# Side-chain swaps in a minibinder against a putative Fis-like DNA-binding protein

The starting design is a 75-residue minibinder that lays its first helix across the helices of a putative Fis-like DNA-binding protein from Pseudomonadota.

Target sequence: MAKSGGKKAPQKKQIKKSAESISHCVERALDNYFEDMDGHDPANIYELVLSQTEKPMLEVVLRQAQGNITKSAEILGINRATLRKKLKKYDLE

Starting design: SPERKLEAEINLWKVILTLLIGLYEQLGNPGVAAEGAAKQAAAVDAFENEGMSAEETLKRLKEIADEMKEEAAKQ

Structure prediction before any mutation:
Amino acid sequence: MAKSGGKKAPQKKQIKKSAESISHCVERALDNYFEDMDGHDPANIYELVLSQTEKPMLEVVLRQAQGNITKSAEILGINRATLRKKLKKYDLE
Amino acid sequence: SPERKLEAEINLWKVILTLLIGLYEQLGNPGVAAEGAAKQAAAVDAFENEGMSAEETLKRLKEIADEMKEEAAKQ
């Protein structure tokens, strides 16, 4: 019994190749979110996710366009009036 | 329960971080994206395997999001 051993078994080669695309990661996390809510009212999901991701997107695009609103709207694929509303929402004017 | 709500919020912030990582990767800040991904993975591992509380984990994920935005702003 002296050498009980600590040889490591080789790992199985079943590589989890779910290099998870963004959409798969989001889907799994949201499935877990709803499973964990435990009867609480899910609210604000859209606005929280949007504000945390849309604001930095607008900031990067504005910087690339050197502050030009018309160019920024073109890059984003939205009309200028829509962009101005979003910029006001996030205090980025 | 309050603890389950915190766990649910952790998963919502994982969504947010995943989207921020993808955003910065595509919009010219791949270093910010890579560092954010590593920080997220470490926080999740600490929560799942090292006894970090749900409250601390949620706070850490929010901090990671802010750190990524701050780093990206330095461009």

Along helix 1, binder residues A8, L12, V15, I16, L19 and L23 meet a largely nonpolar surface that includes the target's V26, Y33, L48 and M57. The beginning of that helix lies near the target's acidic E35 and D36, while helix 3 reaches target Q52 and P56.

All structures and effects described here are computed, and none has been confirmed by experiment. Each mutant carries one swap and is compared with the template, meaning the best design so far.

## Mutant 1: W13→M

Binder W13, in helix 1, rests against the target's L48 and Q52. In the prediction, methionine appears detrimental to binding. The mutant cannot be placed reliably on the target, so its contacts are unknown, but a flexible chain may be a poor substitute for the broad indole ring.

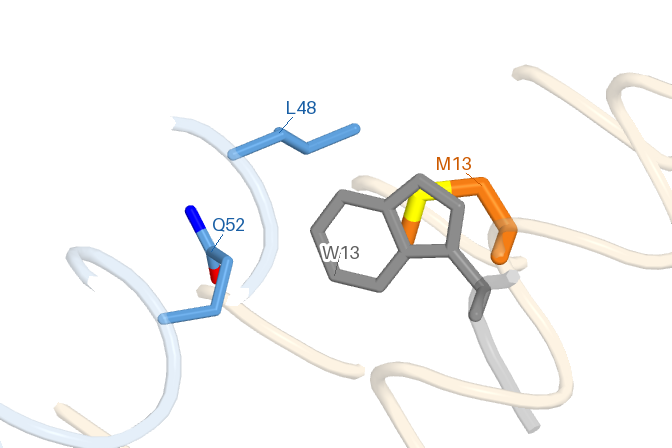
W13→M near target L48 and Q52, with the old side chain in gray, the new one in orange and target residues in blue. Here and below, any dashes link polar atoms that lie close in one sampled model; the text follows the consensus of the predictions, so the two can differ.

## Mutant 2: E7→R

Binder E7, in helix 1, holds its negative charge close to that of target D36. Predicted affinity with arginine shows no real departure from the template, so E7 stays. The arginine only grazes D36, and binder R4 loses its packing against that residue, which may offset any relief from repulsion.

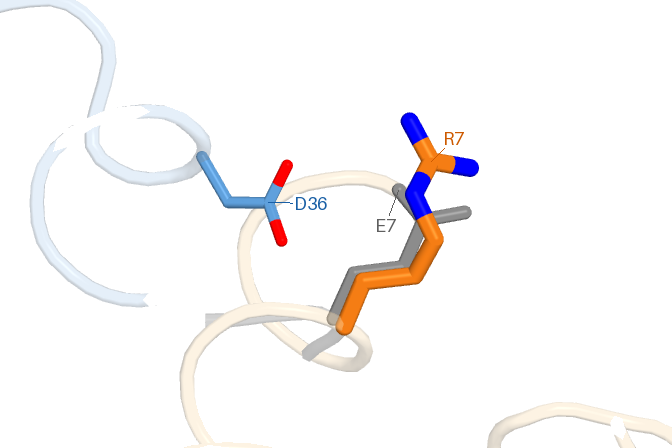
E7→R beside target D36.

## Mutant 3: R4→M

Early in helix 1, binder R4 lies against target D36, forms a salt bridge with it and hydrogen-bonds to the backbone of target E35. Modelling flags methionine as a possible affinity loss. No dependable pose emerges, though a likely reason is that methionine can supply neither polar interaction.

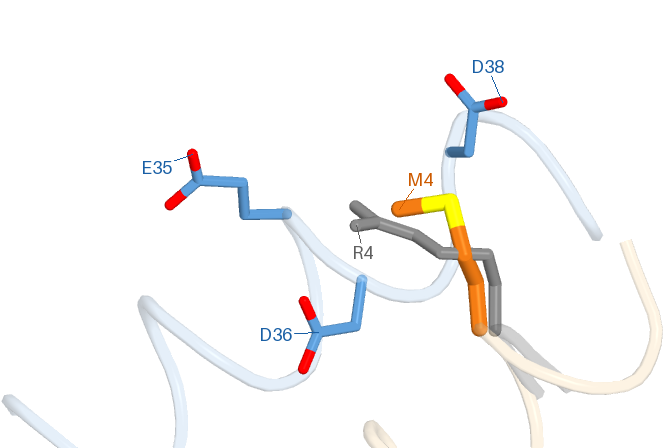
R4→M with target E35, D36 and D38.

## Mutant 4: E7→V

This swap replaces the binder's acidic E7, next to target D36, with an uncharged side chain. It appears inconsequential for predicted binding, and the template is unchanged. Valine hardly reaches D36, and the result suggests that removing the like charge is not enough in this design.

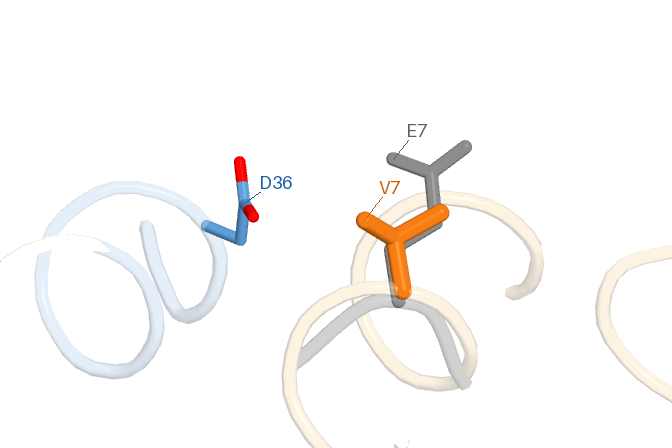
E7→V beside target D36.

## Mutant 5: E9→L

Binder E9, in helix 1, makes only glancing contact with target Y33. With leucine, computed affinity declines from the template. The mutant's placement is uncertain, and the marginal contact of the original glutamate does not explain the loss.

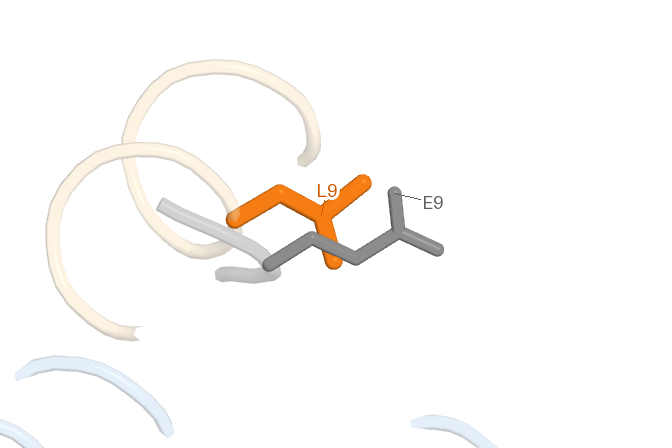
E9→L, with no target residue close enough to be drawn.

## Mutant 6: T18→Y

Binder T18, in helix 1, sits against target I22. The prediction flags tyrosine as a large affinity gain, and this mutant becomes the template. Y18 lies against the target's C25 and V26, where its ring probably covers nonpolar surface that the short threonine cannot reach.

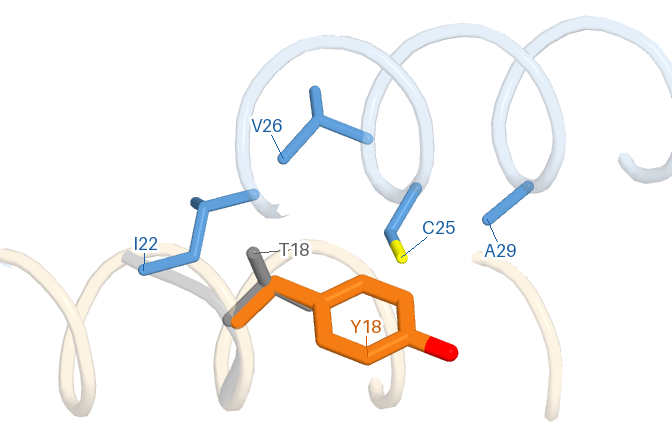
T18→Y among target I22, C25, V26 and A29.

## Mutant 7: L19→E

The neighboring binder residue, L19, nestles against target V26 and T53. Glutamate appears strongly detrimental to modelled binding. No reliable pose is found, plausibly because the swap would bury a charge with no partner to compensate for the water it loses.

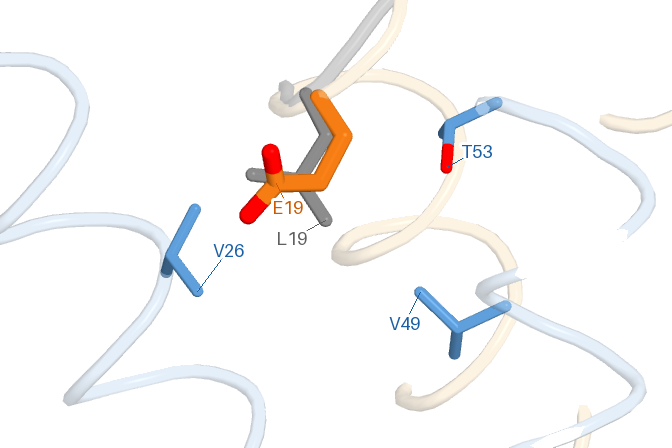
L19→E with target V26, V49 and T53.

## Mutant 8: W13→M alongside Y18

In the current template, binder W13 leans on target Q52. Predicted affinity with methionine falls far below the template. The binding arrangement is again unresolved, and the same direction in two backgrounds suggests that tryptophan's size or rigidity matters here.

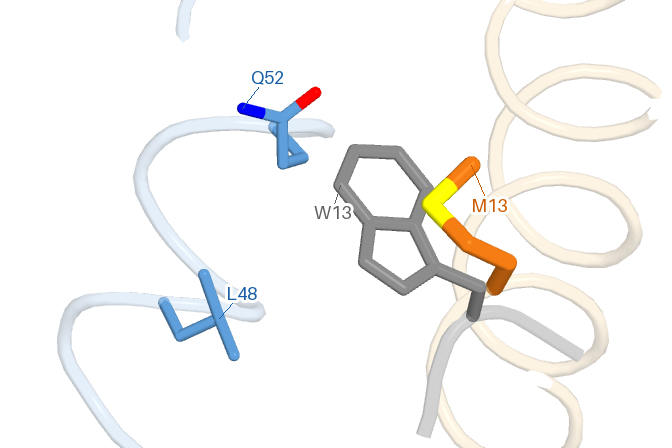
W13→M with target L48 and Q52.

## Mutant 9: K69→I

Binder K69 reaches from helix 3 to hydrogen-bond with target Q52. Isoleucine is flagged for a large predicted affinity loss. It contacts target P56, but its hydrocarbon side chain cannot bond to Q52, which may account for the drop.

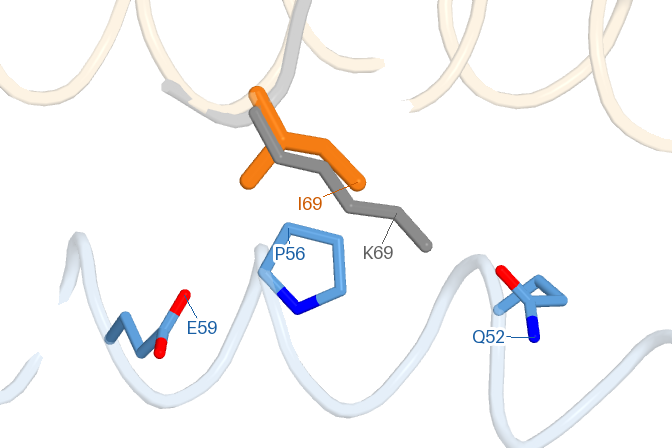
K69→I near target Q52, P56 and E59.

## Mutant 10: V15→E

Midway along helix 1, binder V15 fits against target A29 and L30. Glutamate appears highly detrimental to computed binding. The prediction settles on no trustworthy pose, and a carboxylate is presumably ill suited to this nonpolar patch.

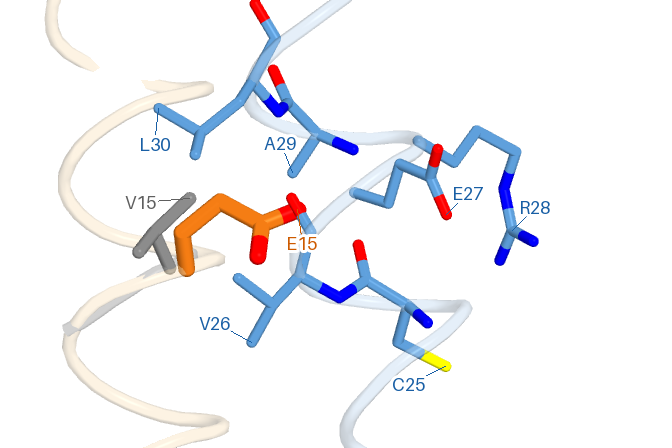
V15→E laid onto the earlier design's pose, with target C25, V26, E27, R28, A29 and L30.

## Mutant 11: K69→Q

Here the binder lysine that bonds to target Q52 gives way to a neutral, polar residue. Expected affinity declines from the template. Glutamine touches target P56 without keeping the bond. Although it can donate hydrogen bonds, it may lack the reach or charge needed here.

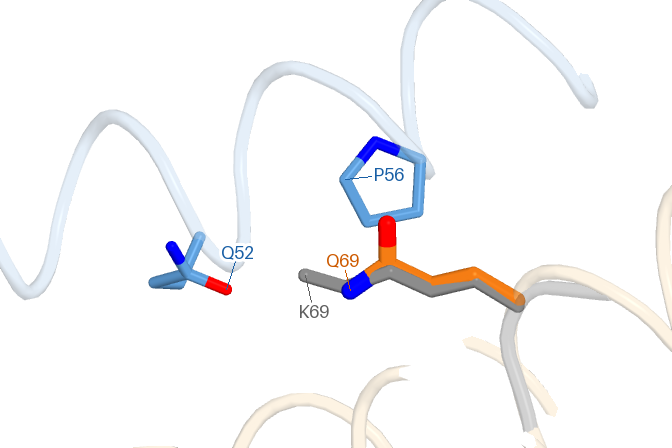
K69→Q near target Q52 and P56.

## Mutant 12: K69→F

An aromatic ring now replaces binder K69, the hydrogen-bond partner of target Q52. Modelling flags a large affinity loss. Phenylalanine settles against target E59 instead. Isoleucine, glutamine and phenylalanine all give up the Q52 bond and all fare worse, which points to that bond as lysine's likely contribution.

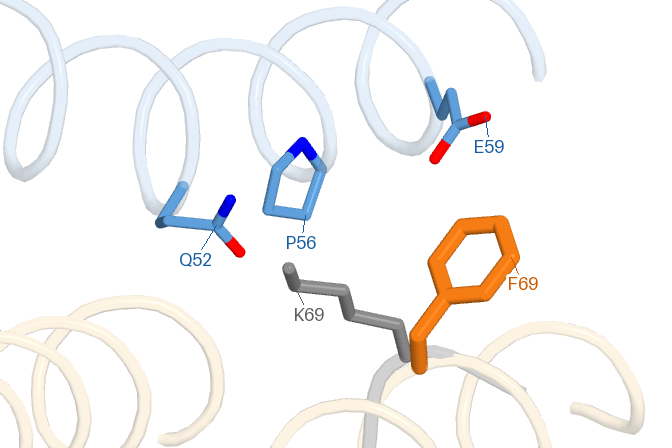
K69→F near target Q52, P56 and E59.

## Mutant 13: E7→R alongside Y18

Binder E7 still sits near the like-charged target D36, now in a template carrying Y18. This time arginine appears beneficial to predicted binding, and it is carried forward. R7 only brushes D36. A better charge match may help, but the contacts do not explain why the same swap makes no difference in the starting design.

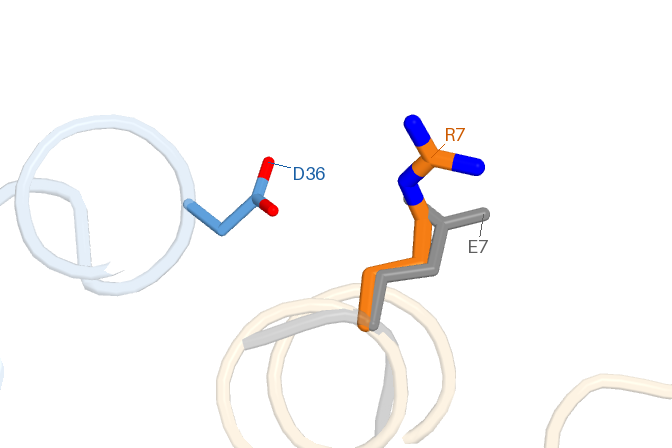
E7→R next to target D36.

## Mutant 14: K14→Y

Binder K14, in helix 1, scarcely contacts target A29. With tyrosine, modelled affinity declines from the template, so K14 stays.

The ring also makes little contact with A29, but the interface shifts elsewhere. Binder N11, V15 and Y24 gain contacts with target A29, V26 and V60, respectively. Meanwhile, binder R4 loses a salt bridge to target D38, and N11 loses its hydrogen bond to target D36. Those polar losses may outweigh the added packing.

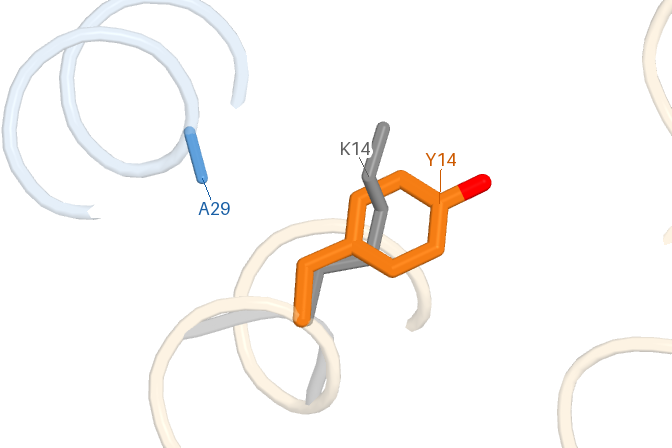
K14→Y beside target A29.

## Mutant 15: N29→M

Binder N29, in the loop after helix 1, has no consistent contact with the target. The prediction flags methionine as a possible affinity gain, and this mutant becomes the template. M29 reaches target V60, probably extending the hydrophobic interface. Elsewhere, binder V15 gains contact with target V26, while binder L27 loses contact with target M57.

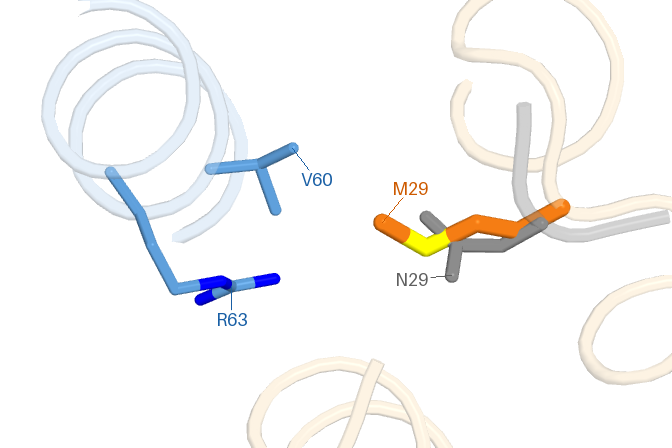
N29→M near target V60 and R63.

## Mutant 16: A8→I

Binder A8, in helix 1, tucks against the target's Y33, D36 and M37. Isoleucine appears strongly detrimental to predicted binding and is not kept.

It touches the same residues, and binder R4 gains packing against D36. However, the hydrogen bonds from R4 to the target's E35 backbone and from binder N11 to D36 disappear. The bulkier side chain probably nudges these partners out of alignment.

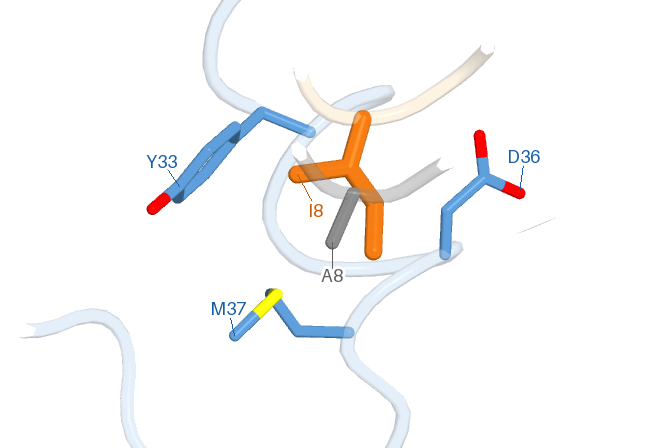
A8→I with target Y33, D36 and M37.

## The final design: E7→R/T18→Y/N29→M

The best design in the series combines these three swaps and is predicted to bind far better than the start, with a confidently modelled interface.

Final sequence: SPERKLRAEINLWKVILYLLIGLYEQLGMPGVAAEGAAKQAAAVDAFENEGMSAEETLKRLKEIADEMKEEAAKQ

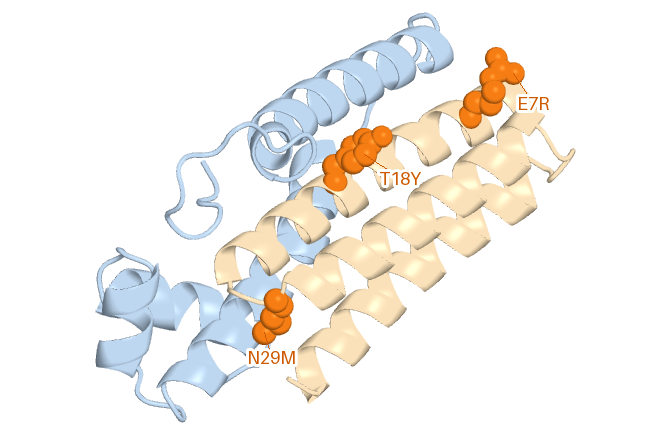
The whole final complex, with the target in pale blue, the binder in pale orange and the side chains of E7→R/T18→Y/N29→M as orange spheres.

## What this target wants from a binder

The predictions favor a helix with a continuous nonpolar face, formed here by binder L12, W13, V15, I16, L19, L20, L23 and L27. Of these, only W13, V15 and L19 are tested by swaps. The face benefits from tyrosine at binder position 18, against target C25 and V26, and from methionine at loop position 29, against target V60.

Around that face, the predictions favor specific polar partners. Binder R4 and N11 hydrogen-bond to the target's acidic stretch at E35 and D36, and binder K69 bonds to target Q52. Arginine at binder position 7 also helps, though only in the background containing Y18.

Binder position 8 seems best kept small. The predictions also argue against glutamate at binder positions 15 and 19, methionine in place of W13 or R4, and trading the K69 hydrogen bond for packing. Nor is added hydrophobicity a general remedy, since E9→L and K14→Y, both at positions that hardly meet the target, lower predicted affinity.